# Recognizing a biotin/lipoic acid binding domain with a helical minibinder

The target is a biotin/lipoic acid binding domain protein, from a family whose members carry a tethered cofactor between enzyme active sites. The binding site spans strands and neighbouring loops, combining exposed methionines with polar and acidic side chains.

Target sequence, possibly one domain of a larger protein: MADVAAHITGTVWKIEVKVGQQVSSGDTLVILESMKMEMPVEAPEGGTVKEIRCKEAQAVTEGDVLVVLG

Starting minibinder, 82 residues long: DNEADLNLEGLSPEQQANVRSMFREAKRILRRVRPRSARARQLRRLVRRFLEVLKDITPEELRDAMGMMQSFRRTERAVLAQ

Computed backbone of the complex, before any changes:
């Protein structure tokens, strides 16, 4: 079980996964936008998406939990 | 790809030092990280884009740039550990 947090402050540009989806280490879960750069937030390990705690266009701060993996 | 390309106008001496430091570190990541995995190639693409952003960075952008640099360091460590 892993909390996947924003690695930078920015805006949620795109959510690439759905609750229940299987992911592998390194898979992109969320894309954050800052300074016109699209920064991927990647799965740190394989697992199933248990919860998505963000919405597209939402402002987030570094450290905010965006996705929970089980 | 050279510090001489940086436009540091409008930045304080401390801010200029920070930008130069980030520029050097970003270039170091490109030297150390080989494009042998998808994750490494993605990191390298982002770092190359970041080098372009630094060339004309504004004081208002510096905090976010520093956060991006920390993200690149974390990803670099993960890629090099594989």
């Amino acid at each position: 079980m892993a909390d996947v947090a924003a690695h930078i402050t920015g805006t949620v540009w795109k959510i690439e996964v759905k609750v229940g989806q299987q992911v592998s280490s390194g898979d992109t879960l969320v894309i954050l936008e800052s300074m016109k750069m699209e920064m991927p937030v990647e799965a740190p390990e394989g697992g199933t998406v248990k919860e998505i705690r963000c919405k597209e266009a939402q402002a987030v701060t570094e450290g905010d939990v965006l996705v929970v993996l089980g | 790809d050279n510090e001489a390309d940086l436009n540091l106008e409008g930045l304080s001496p401390e801010q200029q030092a920070n930008v130069r430091s980030m520029f050097r570190e970003a270039k170091r990541i490109l030297r150390r990280v080989r494009p042998r995995s998808a994750r490494a190639r993605q990191l390298r693409r982002l770092v190359r884009r970041f080098l372009e952003v630094l060339k004309d960075i504004t004081p208002e952008e510096l905090r976010d740039a520093m956060g991006m640099m920390q993200s690149f360091r974390r990803t670099e460590r993960a890629v090099l550990a594989q």

The binder faces the target with its second and third helices. Its Leu46, Phe50, Val53, Met68 and Phe72 lie over a patch formed by target Met35, Met37 and Met39, while arginines pair with target Glu42 and Glu62.

Each candidate makes substitutions in the binder, starting from the best design so far, and is compared with that design. All structures and changes in binding described here are computed predictions, not experimental observations.

## The methionine patch and its charged border

The first candidate has tyrosine in place of both Arg39 and Phe50 on helix 2. The arginine forms a salt bridge with target Glu42, and the phenylalanine rests on target Met37. Predicted binding is weaker, and the binder cannot be placed reliably. Losing the charge pair or bringing a hydroxyl to a nonpolar surface could be responsible.

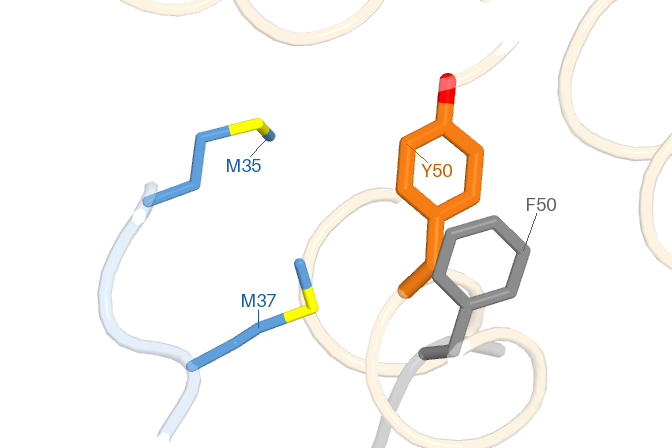
Tyrosine (orange) in place of binder Phe50 (gray), with target Met35 and Met37 (blue). Throughout, dashed lines are the polar contacts of just the one model drawn; the text counts only contacts that most of the models share.

On helix 3, a candidate puts tyrosine in place of Asp64, which grazes target Thr9, Ser34 and Met35, and alanine in place of Arg74, which pairs with target Glu62. Predicted affinity is essentially unchanged, and neither substitution is kept. Tyr64 lies against target Thr9 and Met35, while Ala74 makes no lasting contact. A gain may offset a loss, or both changes may matter little.

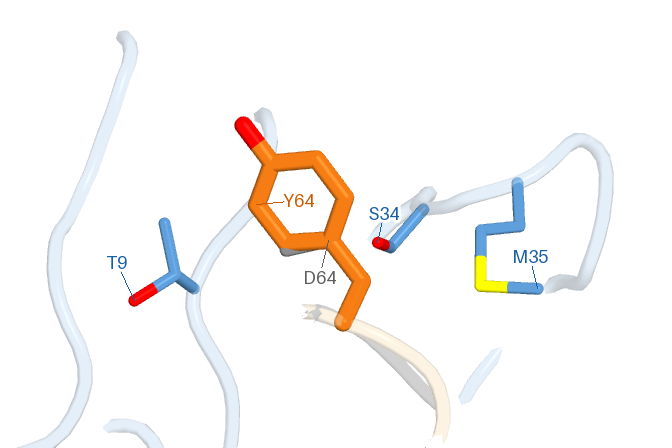
Tyrosine in place of binder Asp64, with target Thr9, Ser34 and Met35.

Next comes glutamate in place of Leu46, a helix 2 residue seated on target Met39 and Pro40. The substitution is predicted to destabilize the complex, and no dependable binding geometry emerges. A carboxylate probably pays too much to shed its water against these nonpolar side chains.

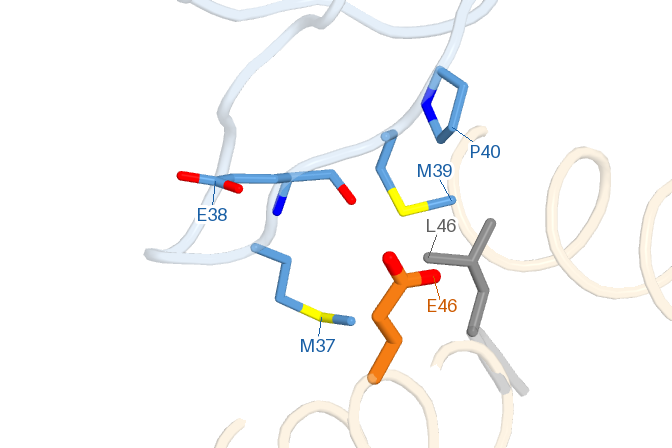
Glutamate in place of binder Leu46, with target Met37, Glu38, Met39 and Pro40.

Aspartate in place of Arg49 is combined with leucine in place of Glu61. The arginine, on helix 2, hydrogen-bonds to the backbone of target Lys36, and the glutamate, on helix 3, leans on target Met35. This candidate comes out behind in the prediction, with its placement uncertain. Aspartate cannot donate the arginine's hydrogen bond, but either substitution could carry the cost.

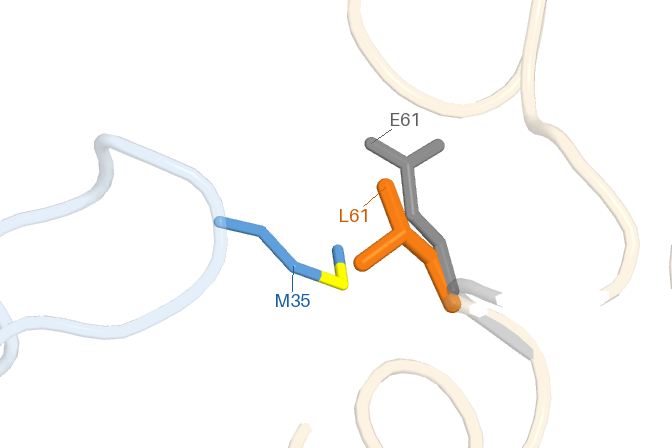
Leucine in place of binder Glu61 near target Met35, with the variant laid onto the earlier design's pose.

Valine in place of Arg39 changes only the salt-bridge partner of target Glu42. Predicted affinity decreases, and the new contacts cannot be assigned. Together with the earlier tyrosine candidate, this suggests that the position benefits from a long, positively charged side chain.

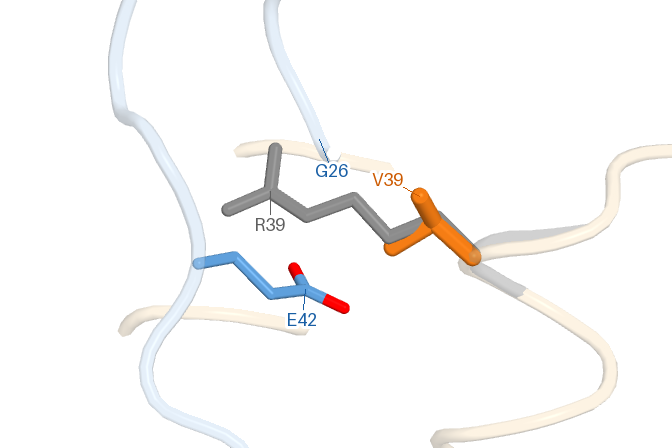
Valine in place of binder Arg39, superimposed on the earlier design's pose, with target Gly26 and Glu42.

Another candidate pairs tyrosine in place of Phe50 with leucine in place of Glu61, altering residues that touch target Met37 and Met35, respectively. The pair is predicted to diminish binding. Its modelled arrangement is too uncertain to show why, and the starting sequence remains the best design so far.

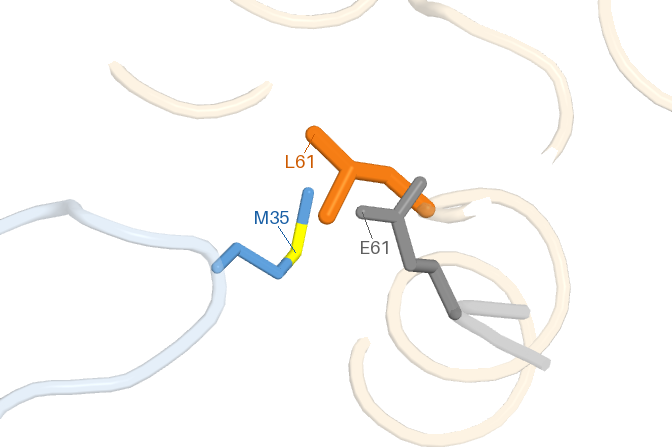
Leucine in place of binder Glu61, beside target Met35.

## The acidic flanks

Arginine is introduced in place of both Gln42 on helix 2 and Gly67 on helix 3. The glutamine only brushes target Pro40 and Glu42, and the glycine scarcely reaches target His7. Predicted binding is much stronger. Binder Arg42 forms a salt bridge with target Glu42, while Arg67 lies along target Glu62 and pairs with its charge. These long side chains plausibly secure both flanks of the site, although their separate shares are unknown. Both are carried forward.

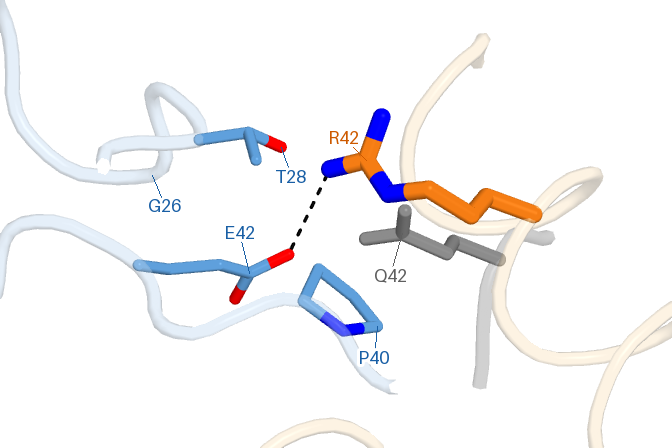
Arginine in place of binder Gln42, with target Gly26, Thr28, Pro40 and Glu42.

Farther along helix 3, a candidate has arginine in place of Thr75, which makes only glancing contact with target Glu42. It comes out behind in the prediction and is set aside. Arg75 forms a salt bridge with that glutamate and hydrogen-bonds to target His7 and the backbone of target Pro40. Elsewhere, binder Arg49 regains its bond to the target Lys36 backbone, but binder Ser71 loses contact with His7. The contacts do not readily explain the outcome, though crowding positive charge around an already paired glutamate may contribute.

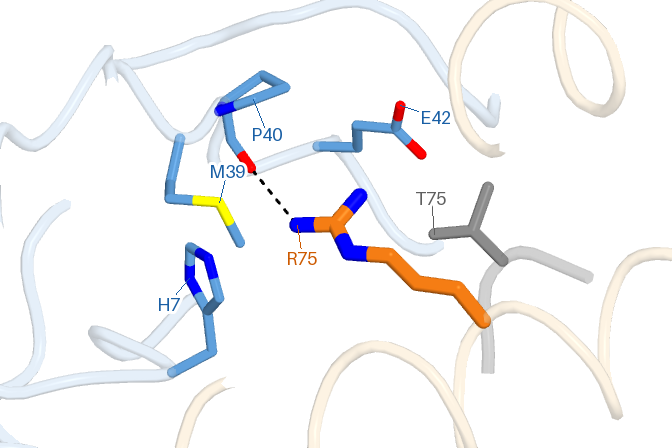
Arginine in place of binder Thr75, with target His7, Met39, Pro40 and Glu42.

## The nonpolar centre and the surface beside target His7

Leucine in place of Met68 alters a helix 3 residue nestled among target Ile8, Ser34, Met35, Met37 and Met39. Predicted affinity decreases sharply, and no trustworthy pose is found. Both side chains are nonpolar and similar in size, so the likely difficulty is leucine's particular shape, with its forked end.

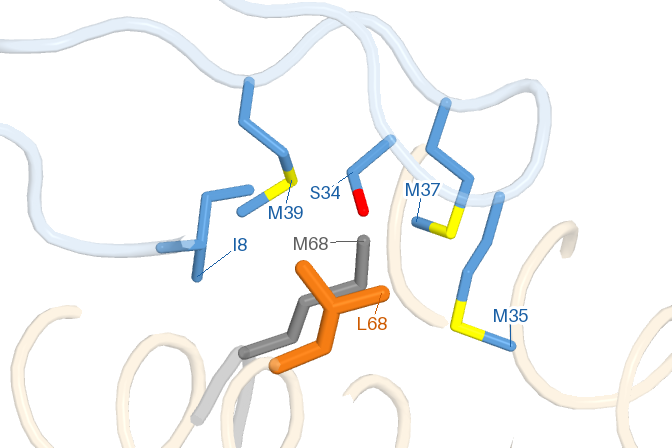
Leucine in place of binder Met68, with target Ile8, Ser34, Met35, Met37 and Met39.

The next candidate carries leucine in place of Ser71, which touches target His7, and lysine in place of Thr75, which skims target Glu42. Together they are predicted to destabilize the complex. Leu71 keeps the histidine contact, while Lys75 hardly reaches that same residue. Binder Arg39 loses its salt bridge, and target Met35 exchanges contact with binder Glu61 for contact with binder Ala65. The lost bridge may matter, but neither substitution can be singled out.

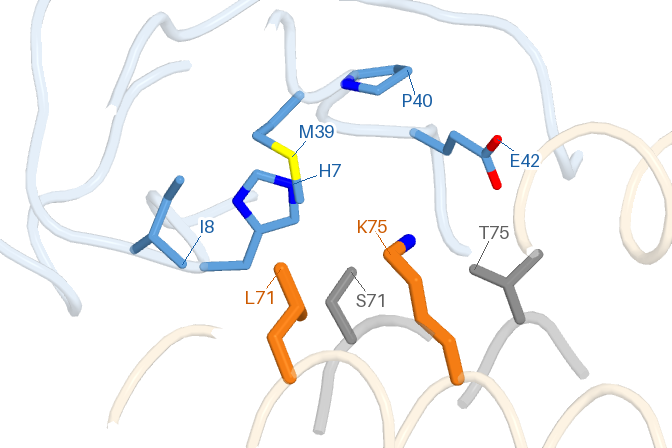
Leucine and lysine in place of binder Ser71 and Thr75, with target His7, Ile8, Met39, Pro40 and Glu42.

Tryptophan in place of Ser71 changes the same neighbour of target His7, this time alone. It is predicted to boost binding and is retained. The indole extends across target His7, Met39 and Pro40, while binder Arg42 gives up its salt bridge and settles against that proline. A broad, flat ring seems to cover surface that serine leaves open, and that leucine does not cover in the preceding candidate.

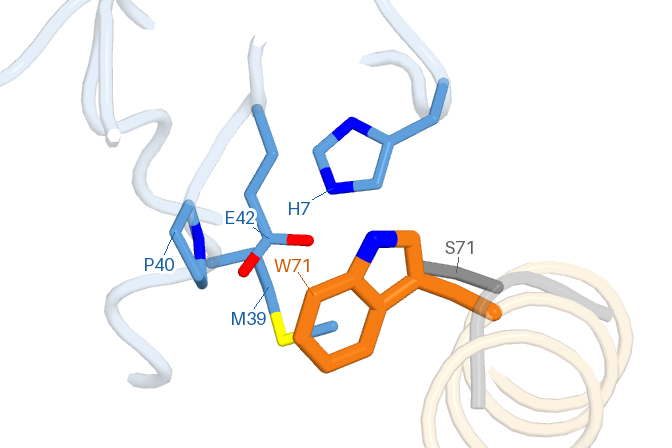
Tryptophan in place of binder Ser71, with target His7, Met39, Pro40 and Glu42.

## The edge at target Thr28 and Pro40

In the best design so far, binder Arg42 hydrogen-bonds to target Thr28 and rests on target Pro40. With lysine in place of Arg42, predicted binding is weaker. Lysine preserves the hydrogen bond but not the proline contact, and binder Leu46 parts from target Met39. Positive charge alone appears insufficient, perhaps because arginine's flat guanidinium group also supplies a packing surface.

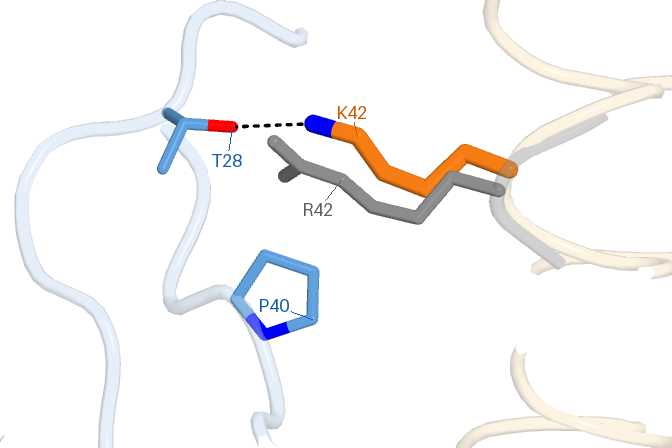
Lysine in place of binder Arg42, with target Thr28 and Pro40.

Asparagine in place of Arg42 offers a short, neutral amide to the same target threonine and proline. Predicted affinity decreases. Asn42 makes no bond to Thr28 and only grazes Pro40, and binder Leu46 again loses target Met39. The position probably needs reach as well as hydrogen bonding, and arginine stays.

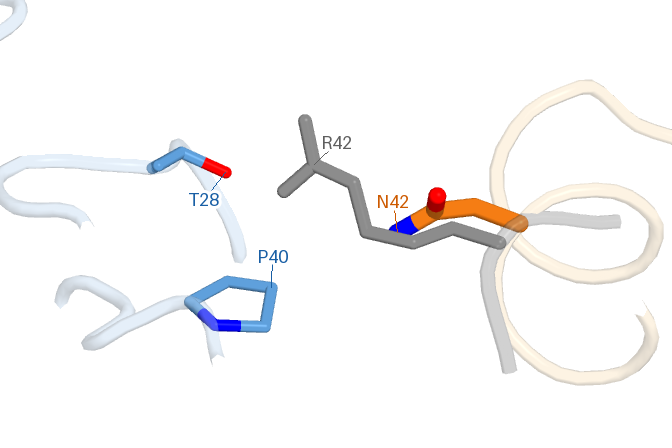
Asparagine in place of binder Arg42, with target Thr28 and Pro40.

## The loops around target Thr9 and Met35

Tryptophan in place of Arg49 is tried with leucine in place of Glu61. The arginine bonds to the backbone of target Lys36 and lies against target Met37, while the glutamate contacts target Met35. This candidate comes out far behind in the prediction. Trp49 still touches Met37 but bonds to the Met35 backbone, and Leu61 keeps the Met35 contact. Elsewhere, binder Val53 loses target Met37 and binder Phe72 loses target Met39. The pair may disturb how both helices sit on the methionine patch.

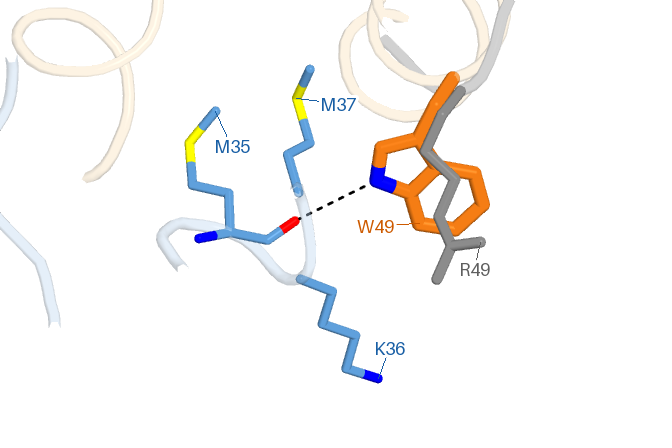
Tryptophan in place of binder Arg49, with target Met35, Lys36 and Met37.

Asparagine in place of Asp64 removes a charge from a residue in marginal contact with target Thr9, Ser34 and Met35. The substitution is predicted to stabilize the complex and is carried forward. Asn64 fits against Thr9, hydrogen-bonding to its backbone and to Ser34. Binder Arg67 and Trp71 also gain bonds to the target backbone, at His7 and Pro40 respectively. The amide probably suits these loops because it can donate hydrogen bonds and is easier to bury than a carboxylate. The bulkier tyrosine tried earlier makes contact without forming such bonds.

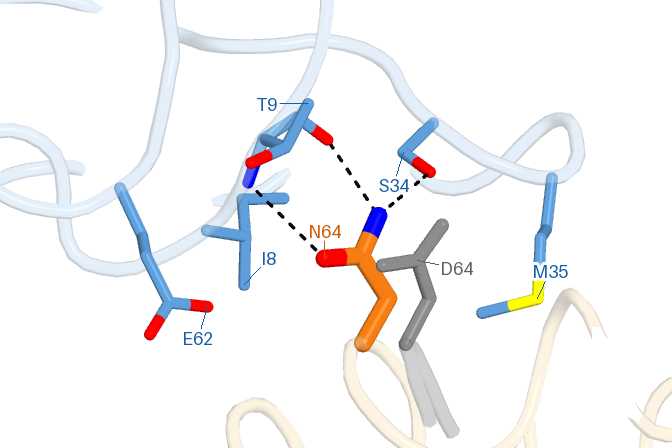
Asparagine in place of binder Asp64, with target Ile8, Thr9, Ser34, Met35 and Glu62.

## Helix 3 across the methionines

One candidate has phenylalanine in place of Trp71 and asparagine in place of Phe72. The tryptophan covers target His7, Met39, Pro40 and Glu42 and bonds to the Pro40 backbone, while Phe72 touches Met39. Predicted binding is much weaker. Phe71 meets the same residues as the indole but cannot donate its hydrogen bond, and Asn72 has no persistent partner. At target Met37, binder Phe50 gains contact as binder Arg49 loses it. Both the missing bond and the reduced cover of Met39 could contribute.

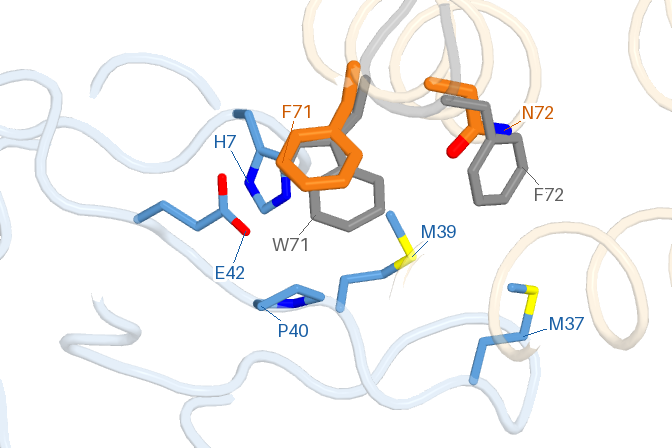
Phenylalanine and asparagine in place of binder Trp71 and Phe72, with target His7, Met37, Met39, Pro40 and Glu42.

Isoleucine in place of Met68 revisits the position surrounded by target Ile8, Ser34, Met35, Met37 and Met39. The candidate comes out about level in the prediction, so methionine stays. Ile68 reaches only Met37 and Met39. In the binder, Trp71 loses its backbone bond and Phe72 its target contact, while Phe50 gains target Met37. These contacts do not explain why isoleucine is tolerated when leucine is not. Their different branching may matter, as may the substitutions adopted between the two candidates.

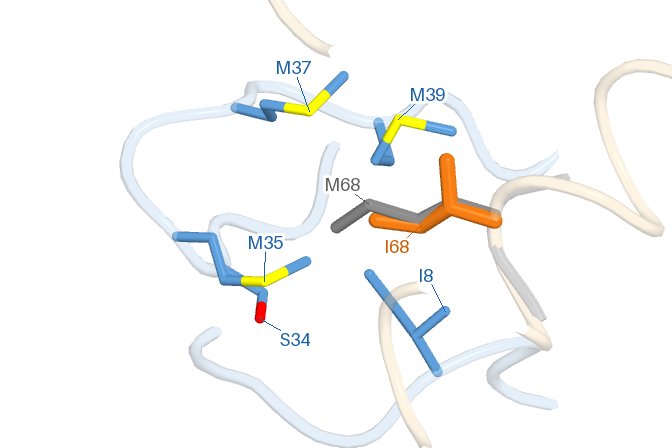
Isoleucine in place of binder Met68, with target Ile8, Ser34, Met35, Met37 and Met39.

Isoleucine in place of Glu61 puts a branched hydrocarbon where the glutamate leans on target Met35. This is predicted to diminish binding. Ile61 keeps that contact and binder Phe50 gains one with target Met37, so the contacts offer no clear cause. Every candidate with leucine here also falls behind, which suggests that the position, perhaps partly exposed to water, suits a polar side chain.

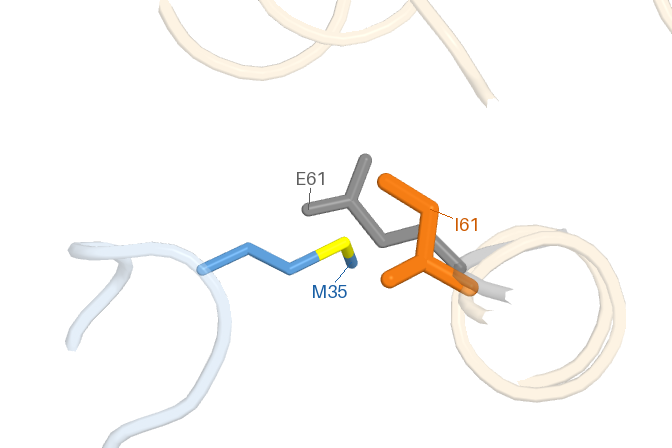
Isoleucine in place of binder Glu61, beside target Met35.

## The interface as a whole

The best design overall has arginine in place of Gln42 and Gly67, asparagine in place of Asp64, and tryptophan in place of Ser71. Its predicted binding is much stronger than that of the starting design, and its interface is modelled with confidence.

Final sequence: DNEADLNLEGLSPEQQANVRSMFREAKRILRRVRPRSARARRLRRLVRRFLEVLKDITPEELRNAMRMMQWFRRTERAVLAQ

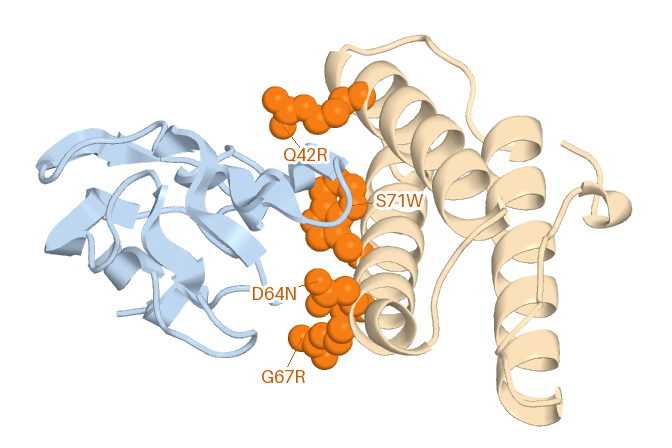
The whole final complex, with the target pale blue, the binder pale orange and the side chains that differ from the start as orange spheres.

The predictions favor a nonpolar centre over the target's methionines, supplied by binder Leu46, Val53, Met68 and Phe72, with isoleucine tolerated at position 68. Beside it, they favor tryptophan at position 71, which spans target His7, Met39, Pro40 and Glu42 and bonds to the backbone. A small, neutral amide at position 64 suits target Thr9 and Ser34.

Around the border, the predictions favor arginines, which offer reach and packing surface as well as charge. Binder Arg39 pairs with target Glu42, and binder Arg42 engages target Thr28 and Pro40. In the final model, binder Arg67 bonds to the target His7 backbone and lies against target Glu62, whose salt bridge is now with binder Arg63. Binder Arg49 and Glu61 are best left in place, against target Met37 and Met35.

The single substitutions to avoid, according to the predictions, are valine at binder position 39, lysine or asparagine at 42, glutamate at 46, isoleucine at 61, leucine at 68 and arginine at 75. Tyrosine at 50, aspartate or tryptophan at 49, and phenylalanine at 71 with asparagine at 72 also merit caution, although they appear only in combinations.